A minibinder and its mutations against a beetle phosphatase-like protein

The starting design was an 85-residue minibinder with two helices and three strands. Its first strand lay by a strand of the target, its third paired with the target's N-terminal segment, and side chains from all three met a target helix. The target was the low molecular weight phosphotyrosine protein phosphatase-like protein of Nicrophorus vespilloides. All structures and binding effects described here were predicted, and none came from measurements.

Target sequence: MSIAIDQSITKPLIYKYKNICRSPIAEAVLIYLIEKQYLCTLWYVDSAALGEGHVDSLPDPRAIQTLRKHSAARYLHRARQIHPSDFVKYDYIFGMDLNNISALKSQAKEVQNSKAKILLLGDYDPQGERIIRDPYNDDDLNGFEQCYQQCMRCCNAFLEQNPHTTG

Starting binder sequence: NLSEEEFERLLKAAEKLAERVEERLKELAKKYPDAFGTFNIMFMPEGYFVFRLLYEANGKQIFLYARLYEEKDFEKAFEAVASIQ

In silico complex, binder last:
Amino acid sequence: MSIAIDQSITKPLIYKYKNICRSPIAEAVLIYLIEKQYLCTLWYVDSAALGEGHVDSLPDPRAIQTLRKHSAARYLHRARQIHPSDFVKYDYIFGMDLNNISALKSQAKEVQNSKAKILLLGDYDPQGERIIRDPYNDDDLNGFEQCYQQCMRCCNAFLEQNPHTTG
Amino acid sequence: NLSEEEFERLLKAAEKLAERVEERLKELAKKYPDAFGTFNIMFMPEGYFVFRLLYEANGKQIFLYARLYEEKDFEKAFEAVASIQ
Repeated sequence: MSIAIDQSITKPLIYKYKNICRSPIAEAVLIYLIEKQYLCTLWYVDSAALGEGHVDSLPDPRAIQTLRKHSAARYLHRARQIHPSDFVKYDYIFGMDLNNISALKSQAKEVQNSKAKILLLGDYDPQGERIIRDPYNDDDLNGFEQCYQQCMRCCNAFLEQNPHTTG
Repeated sequence: NLSEEEFERLLKAAEKLAERVEERLKELAKKYPDAFGTFNIMFMPEGYFVFRLLYEANGKQIFLYARLYEEKDFEKAFEAVASIQ
């Protein structure tokens, strides 16, 4: 067990807008990679939702099934609503598509001293796939598998390009 | 490599920990109106849970990280959260 007081911690936030499929995968993948890379005492990953219908929502069972196939992670964390203070307290806020980015940037303009870098997670994809597509309406699990693989590429690249620095 | 029975027992411990931590964070929020507290509990494929808590209040930041392999680890994690002033 580790307890750190006033330690420099890097804080990415995964934005969940109208989505219980791709955002849970992205969050779980980022947490898993941080744990595997021994960065768990230097990074704190959180998630937050916009809109009443997504607060306390559980991940889609197909997202959980895909994660169990690869990482066996299970979510016990309930999504919370995004708050203006998130733009001040978090270093990065990730959106999955351009609609997410537009909504986040609009909210950030209303926040004094906003510091969070609002980033499209797919911009880190070495394969150039800038959008992480929502597989909600898919008939099978192939879209969820593609989402997982893309999140793995993006999160690995993000961590490699943004090493933890003491402030 | 947890048996299904062991996993379900630890999952119940994780749910109990989450409830107790939520209650403690609400108590702390009454003490410090500017308090910011968040946590998560994740199951890892290597067969353990990870508990992480970020708490900020009164110009201080506390970051708690724990790997939880057995029920006593969940109790120790809560003891650490309960000691936050």

Trial 1 combined E46D, Q61Y and A66D. The binder's loop residue E46 had formed a salt bridge with target K36. On the third strand, Q61 had hydrogen-bonded to target D6, Q7 and K11, and A66 had rested on target M1. The variant was predicted to come out behind the starting design, which was kept. D46 preserved the salt bridge and D66 bonded to target M1 and S2, but Y61 lost the bonds to target D6 and Q7, and binder F63 lost its backbone pairing with target A4. Loosened strand pairing was a plausible cause, though no single mutation could be blamed.

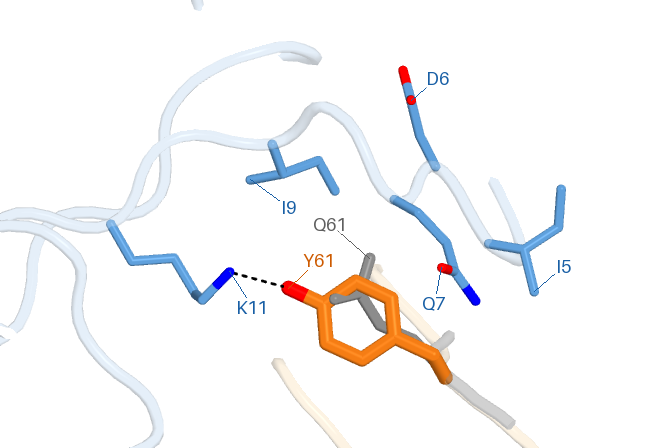
Q61Y beside target D6, Q7, I9 and K11, with the old side chain gray, the new one orange and target residues blue. Only one of the repeated predictions is pictured each time, with dashes for its possible hydrogen bonds; the text goes by what most predictions agree on, which may be fewer bonds.

Trial 2 made T38F on the first strand, where threonine had hydrogen-bonded to target Y44 and D46. With T38F in place, predicted binding was far weaker than for the starting design. The ring lay against target D46 and R80, and only the backbone bond to target Y44 survived. A bulky nonpolar group probably suited the aspartate much less than a hydroxyl did.

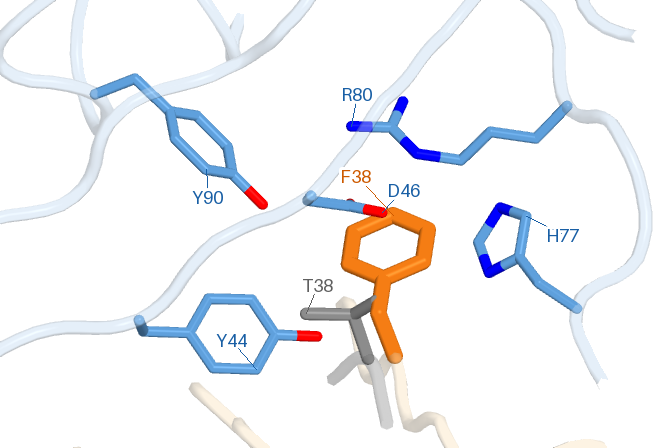
T38F among target Y44, D46, H77, R80 and Y90.

Trial 3 introduced L64H on the third strand, replacing a leucine that had leaned on target I3. This variant was expected to bind more weakly than the starting design. H64 bonded to target M1 and S2 but left I3, while binder Q61 lost its bonds to target D6 and Q7. The new polar contacts apparently came at the cost of the strand's overall fit.

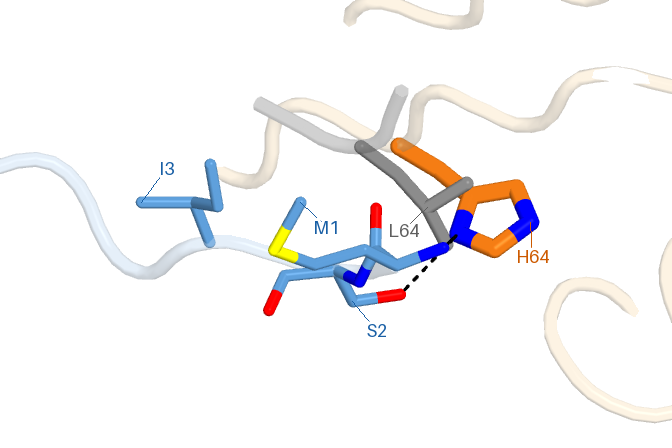
L64H next to target M1, S2 and I3.

Trial 4 made F43T on the first strand, where the ring had only grazed target A72, A73 and R74. In the predictions, the binder bearing F43T performed like the starting design, which stayed the best design so far. T43 gained a hydrogen bond to the backbone of target A73, perhaps worth little more than a bond to water.

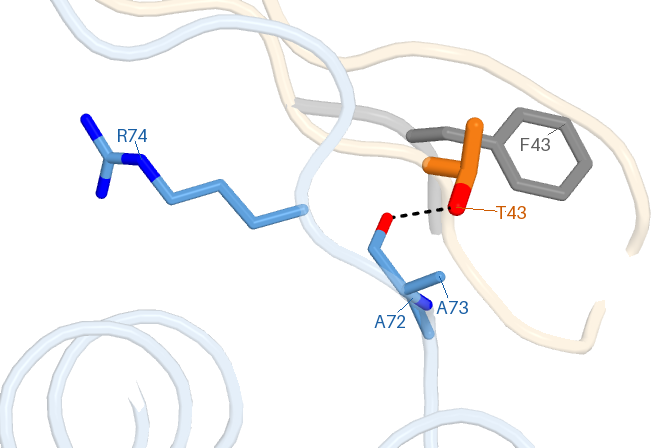
F43T alongside target A72, A73 and R74.

Trial 5 placed L53M on the second strand, at a position scarcely in contact with target Y44. The modelled interaction was essentially unaffected, and the mutation was not kept. Methionine stayed just as peripheral, which probably explained the tie, although binder T38 shifted its packing from target Y44 to R80.

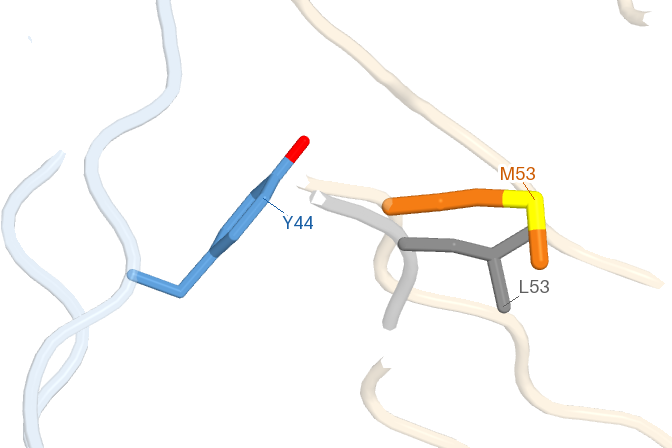
L53M near target Y44.

Trial 6 made P45K in the loop between the first and second strands, where proline had sat against target Y32 and S71. It came out ahead of the starting design in the predictions and became the best design so far. K45 bonded to the backbone of target H70 and paired backbone to backbone with target S71. Proline lacks an amide hydrogen and restricts the chain, so the benefit may have come from freeing the backbone more than from adding charge.

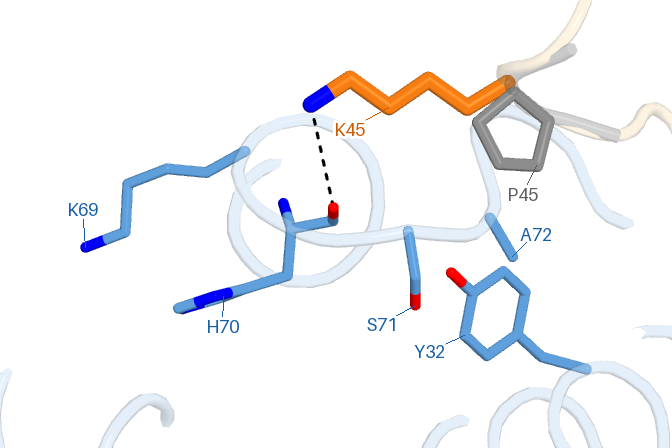
P45K with target Y32, H70, S71 and A72.

Trial 7 added T38S to that design, in which threonine both touched and hydrogen-bonded to target Y44 and D46. With serine in place, computed binding was about the same, so threonine stayed. Serine preserved the hydrogen bonds, and binder E22 regained a salt bridge to target R78. Set beside T38F, this suggested that a small hydroxyl-bearing residue mattered here and the methyl group was dispensable.

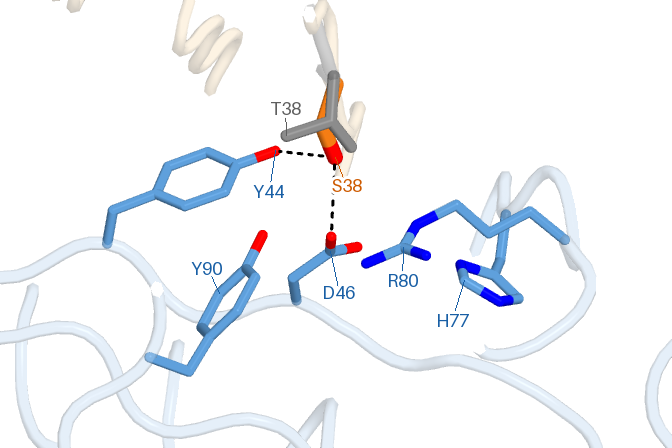
T38S among target Y44, D46, H77, R80 and Y90.

Trial 8 combined F43E, Q61V and L64F. Binder F43 had by now been touching target A73 and pairing with the backbone of target R74, Q61 had bonded to target D6, Q7 and K11, and L64 had contacted target I3. Weaker binding was predicted than for the best design so far, and the set was dropped. E43 and F64 retained their partners, but V61 gave up target Q7 and K11, and binder K45 lost target H70. Those missing hydrogen bonds may have mattered, though the mutations were not separated.

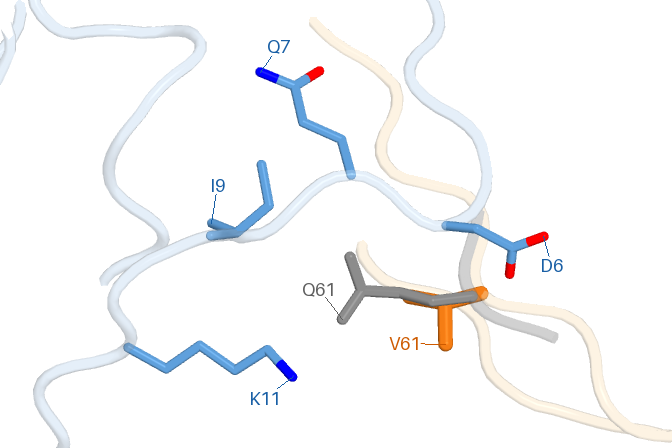
Q61V beside target D6, Q7, I9 and K11.

Trial 9 made F63Y on the third strand, where phenylalanine had paired with the backbone of target A4 and nestled among target I9, T41 and Y44. The binder bearing F63Y was predicted to perform like the best design so far and did not replace it. Tyrosine kept those contacts and added bonds to the backbone of target C40 and W43. The cost of stripping water from its hydroxyl may have cancelled that gain.

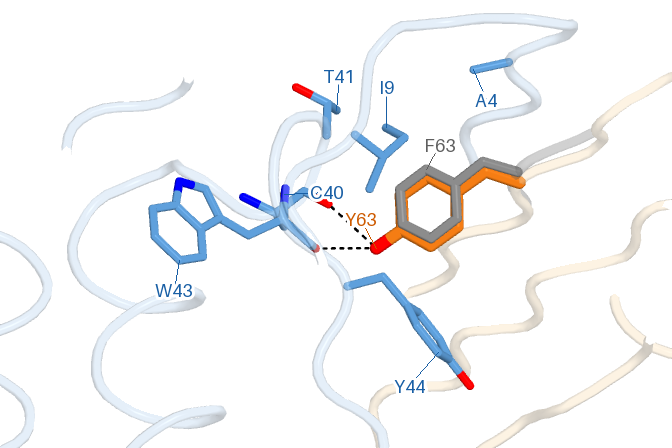
F63Y surrounded by target A4, I9, C40, T41, W43 and Y44.

Trial 10 made R52N on the second strand, where arginine had formed a salt bridge with target E35 and lain against target Y44. The modelled interaction was favoured, and R52N joined P45K in the best design so far. Asparagine kept the contact with target Y44 and lost the salt bridge, so the contacts did not explain the gain. Possibly a shorter side chain eased crowding near target E35, which binder R67 also engaged.

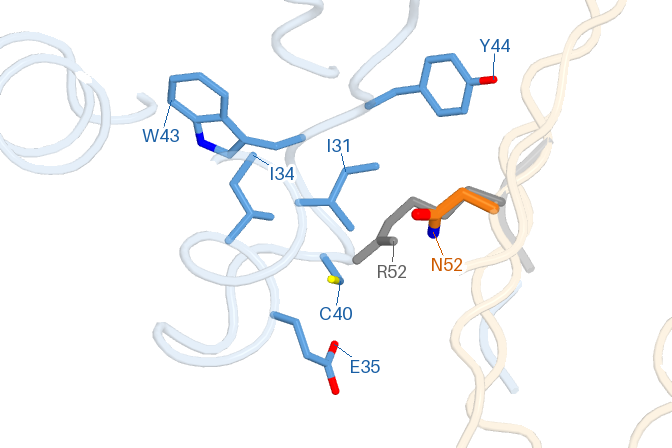
R52N with target I31, E35, C40, W43 and Y44.

Trial 11 introduced F39W on the first strand, at a residue that had bonded through its backbone to target Y44. It was predicted to finish level with the best design so far and was set aside. Tryptophan spread over target L76, H77 and R78 and paired with the R78 backbone, while binder E22 and L25 also met that arginine. Why these extra contacts brought no clear benefit was not evident.

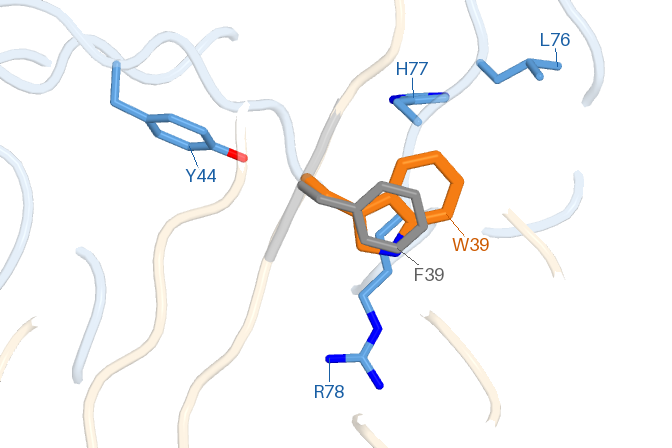
F39W alongside target Y44, L76, H77 and R78.

Trial 12 made A13E in the first helix, where alanine had no lasting contact with the target. With A13E in place, predicted binding matched that of the best design so far, which stood. Glutamate found no steady partner either, presumably because the position lay outside the interface.

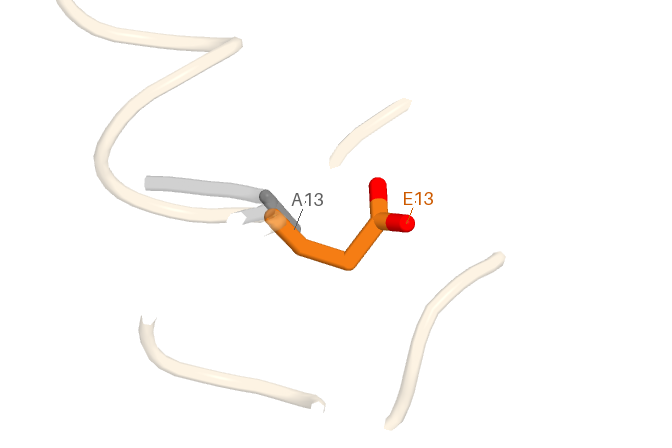
A13E, with no target residue close enough to be drawn.

Trial 13 combined T38S, F39W and F63L. Binder T38 had bonded to target Y44 and D46, F39 had bonded to target Y44, and F63 had paired with target A4 while touching target I9, C40, T41 and Y44. The variant was expected to bind more strongly than the best design so far, and all three mutations were carried forward. S38 held its hydrogen bonds, W39 again covered target L76 to R78, and L63 kept every partner except target C40. T38S and F39W had each been neutral alone, but F63L was never tried alone, so either a better leucine fit or the combination could have been responsible.

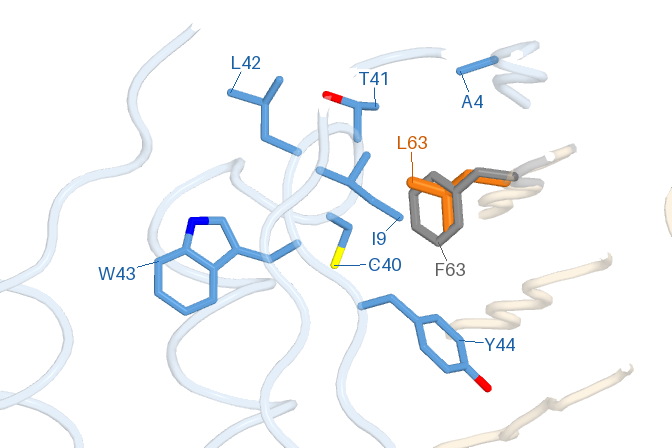
F63L surrounded by target A4, I9, C40, T41 and Y44.

Trial 14 combined N40L, A66W and R67I. On the first strand, N40 had bonded to the backbone of target V45 and touched target H77. On the third, A66 had rested on target M1 and R67 had formed a salt bridge with target E35. In the predictions, this binder underperformed the best design so far by a wide margin and was dropped. L40 reached target I31 and W66 stayed on target M1, but the V45 bond and the salt bridge disappeared, as did binder W39's backbone pairing with target R78. Losing matched polar partners probably hurt, though each mutation's share was unknown.

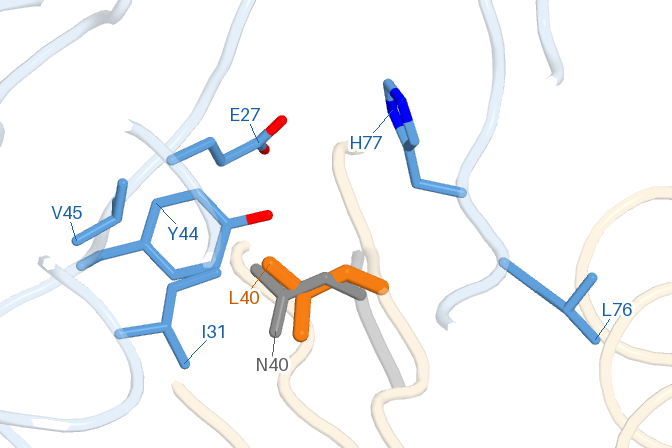
N40L among target I31, Y44, V45, L76 and H77.

Trial 15 made I41A on the first strand, where isoleucine had paired backbone to backbone with target L76. The computed interaction was about unchanged, and isoleucine was retained. Alanine made the same bond, and binder F7 picked up a contact with target A73. The position seemed to contribute mainly through its backbone.

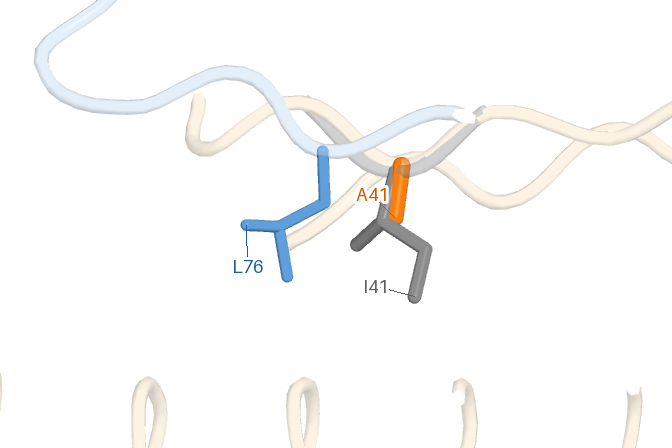
I41A next to target L76.

Trial 16 combined L11F, L54A and Y65K. In the first helix, L11 had just brushed target R74, and on the second strand L54 had leaned on target Y44. On the third, Y65 had paired with target S2, touched target C40 and hydrogen-bonded to target E35. Far weaker binding was predicted than for the best design so far. F11 met target R74 and L76, A54 still touched target Y44, and K65 bonded to the backbone of target C40 and W43 but left E35. Binder F36 also lost target K89 and Y90. Removing the tyrosine ring and shrinking the leucine may have unsettled the sheet, but neither effect was isolated.

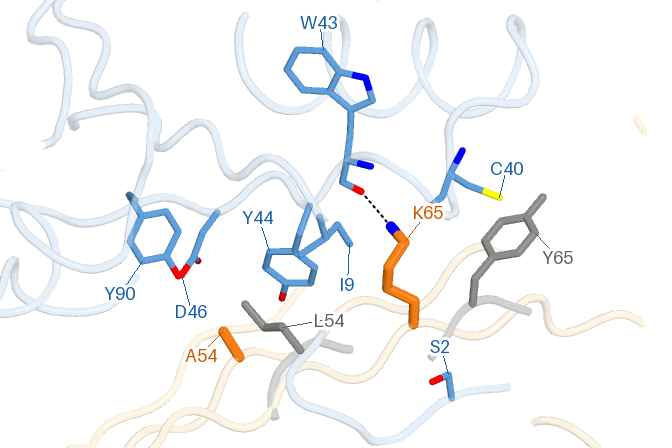
Y65K and L54A with target S2, I9, C40, W43 and Y44.

The best design overall came from trial 13 and carried T38S, F39W, P45K, R52N and F63L. It was predicted to bind far better than the start, with a confidently modelled interface.

Final binder sequence: NLSEEEFERLLKAAEKLAERVEERLKELAKKYPDAFGSWNIMFMKEGYFVFNLLYEANGKQILLYARLYEEKDFEKAFEAVASIQ

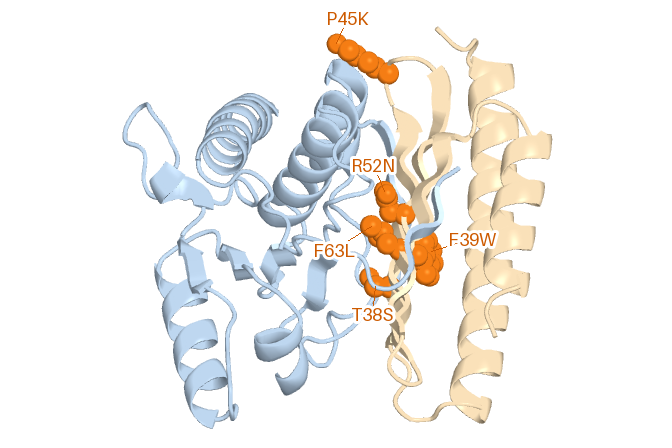
The whole final complex, with the target pale blue, the binder pale orange and side chains that differ from the start as orange spheres.

The predictions favoured a binder that paired its backbone with the target along two strands: binder positions 39, 41 and 43 against target A73 to R78, and 61, 63 and 65 against target S2 to D6. They favoured a small hydroxyl side chain at binder position 38 for target Y44 and D46, lysine over proline at 45, and asparagine over arginine at 52. Leucine at 63 did well together with serine at 38 and tryptophan at 39, and 64 suited a leucine against target I3. Less directly, the combined mutations supported keeping binder N40 and Q61 for their hydrogen bonds, and binder Y65 and R67 for target E35. Binder positions 13, 41, 43 and 53 tolerated the single mutations tried. The predictions argued against a bulky ring at 38, and against new polar contacts gained at the expense of the third strand's backbone pairing.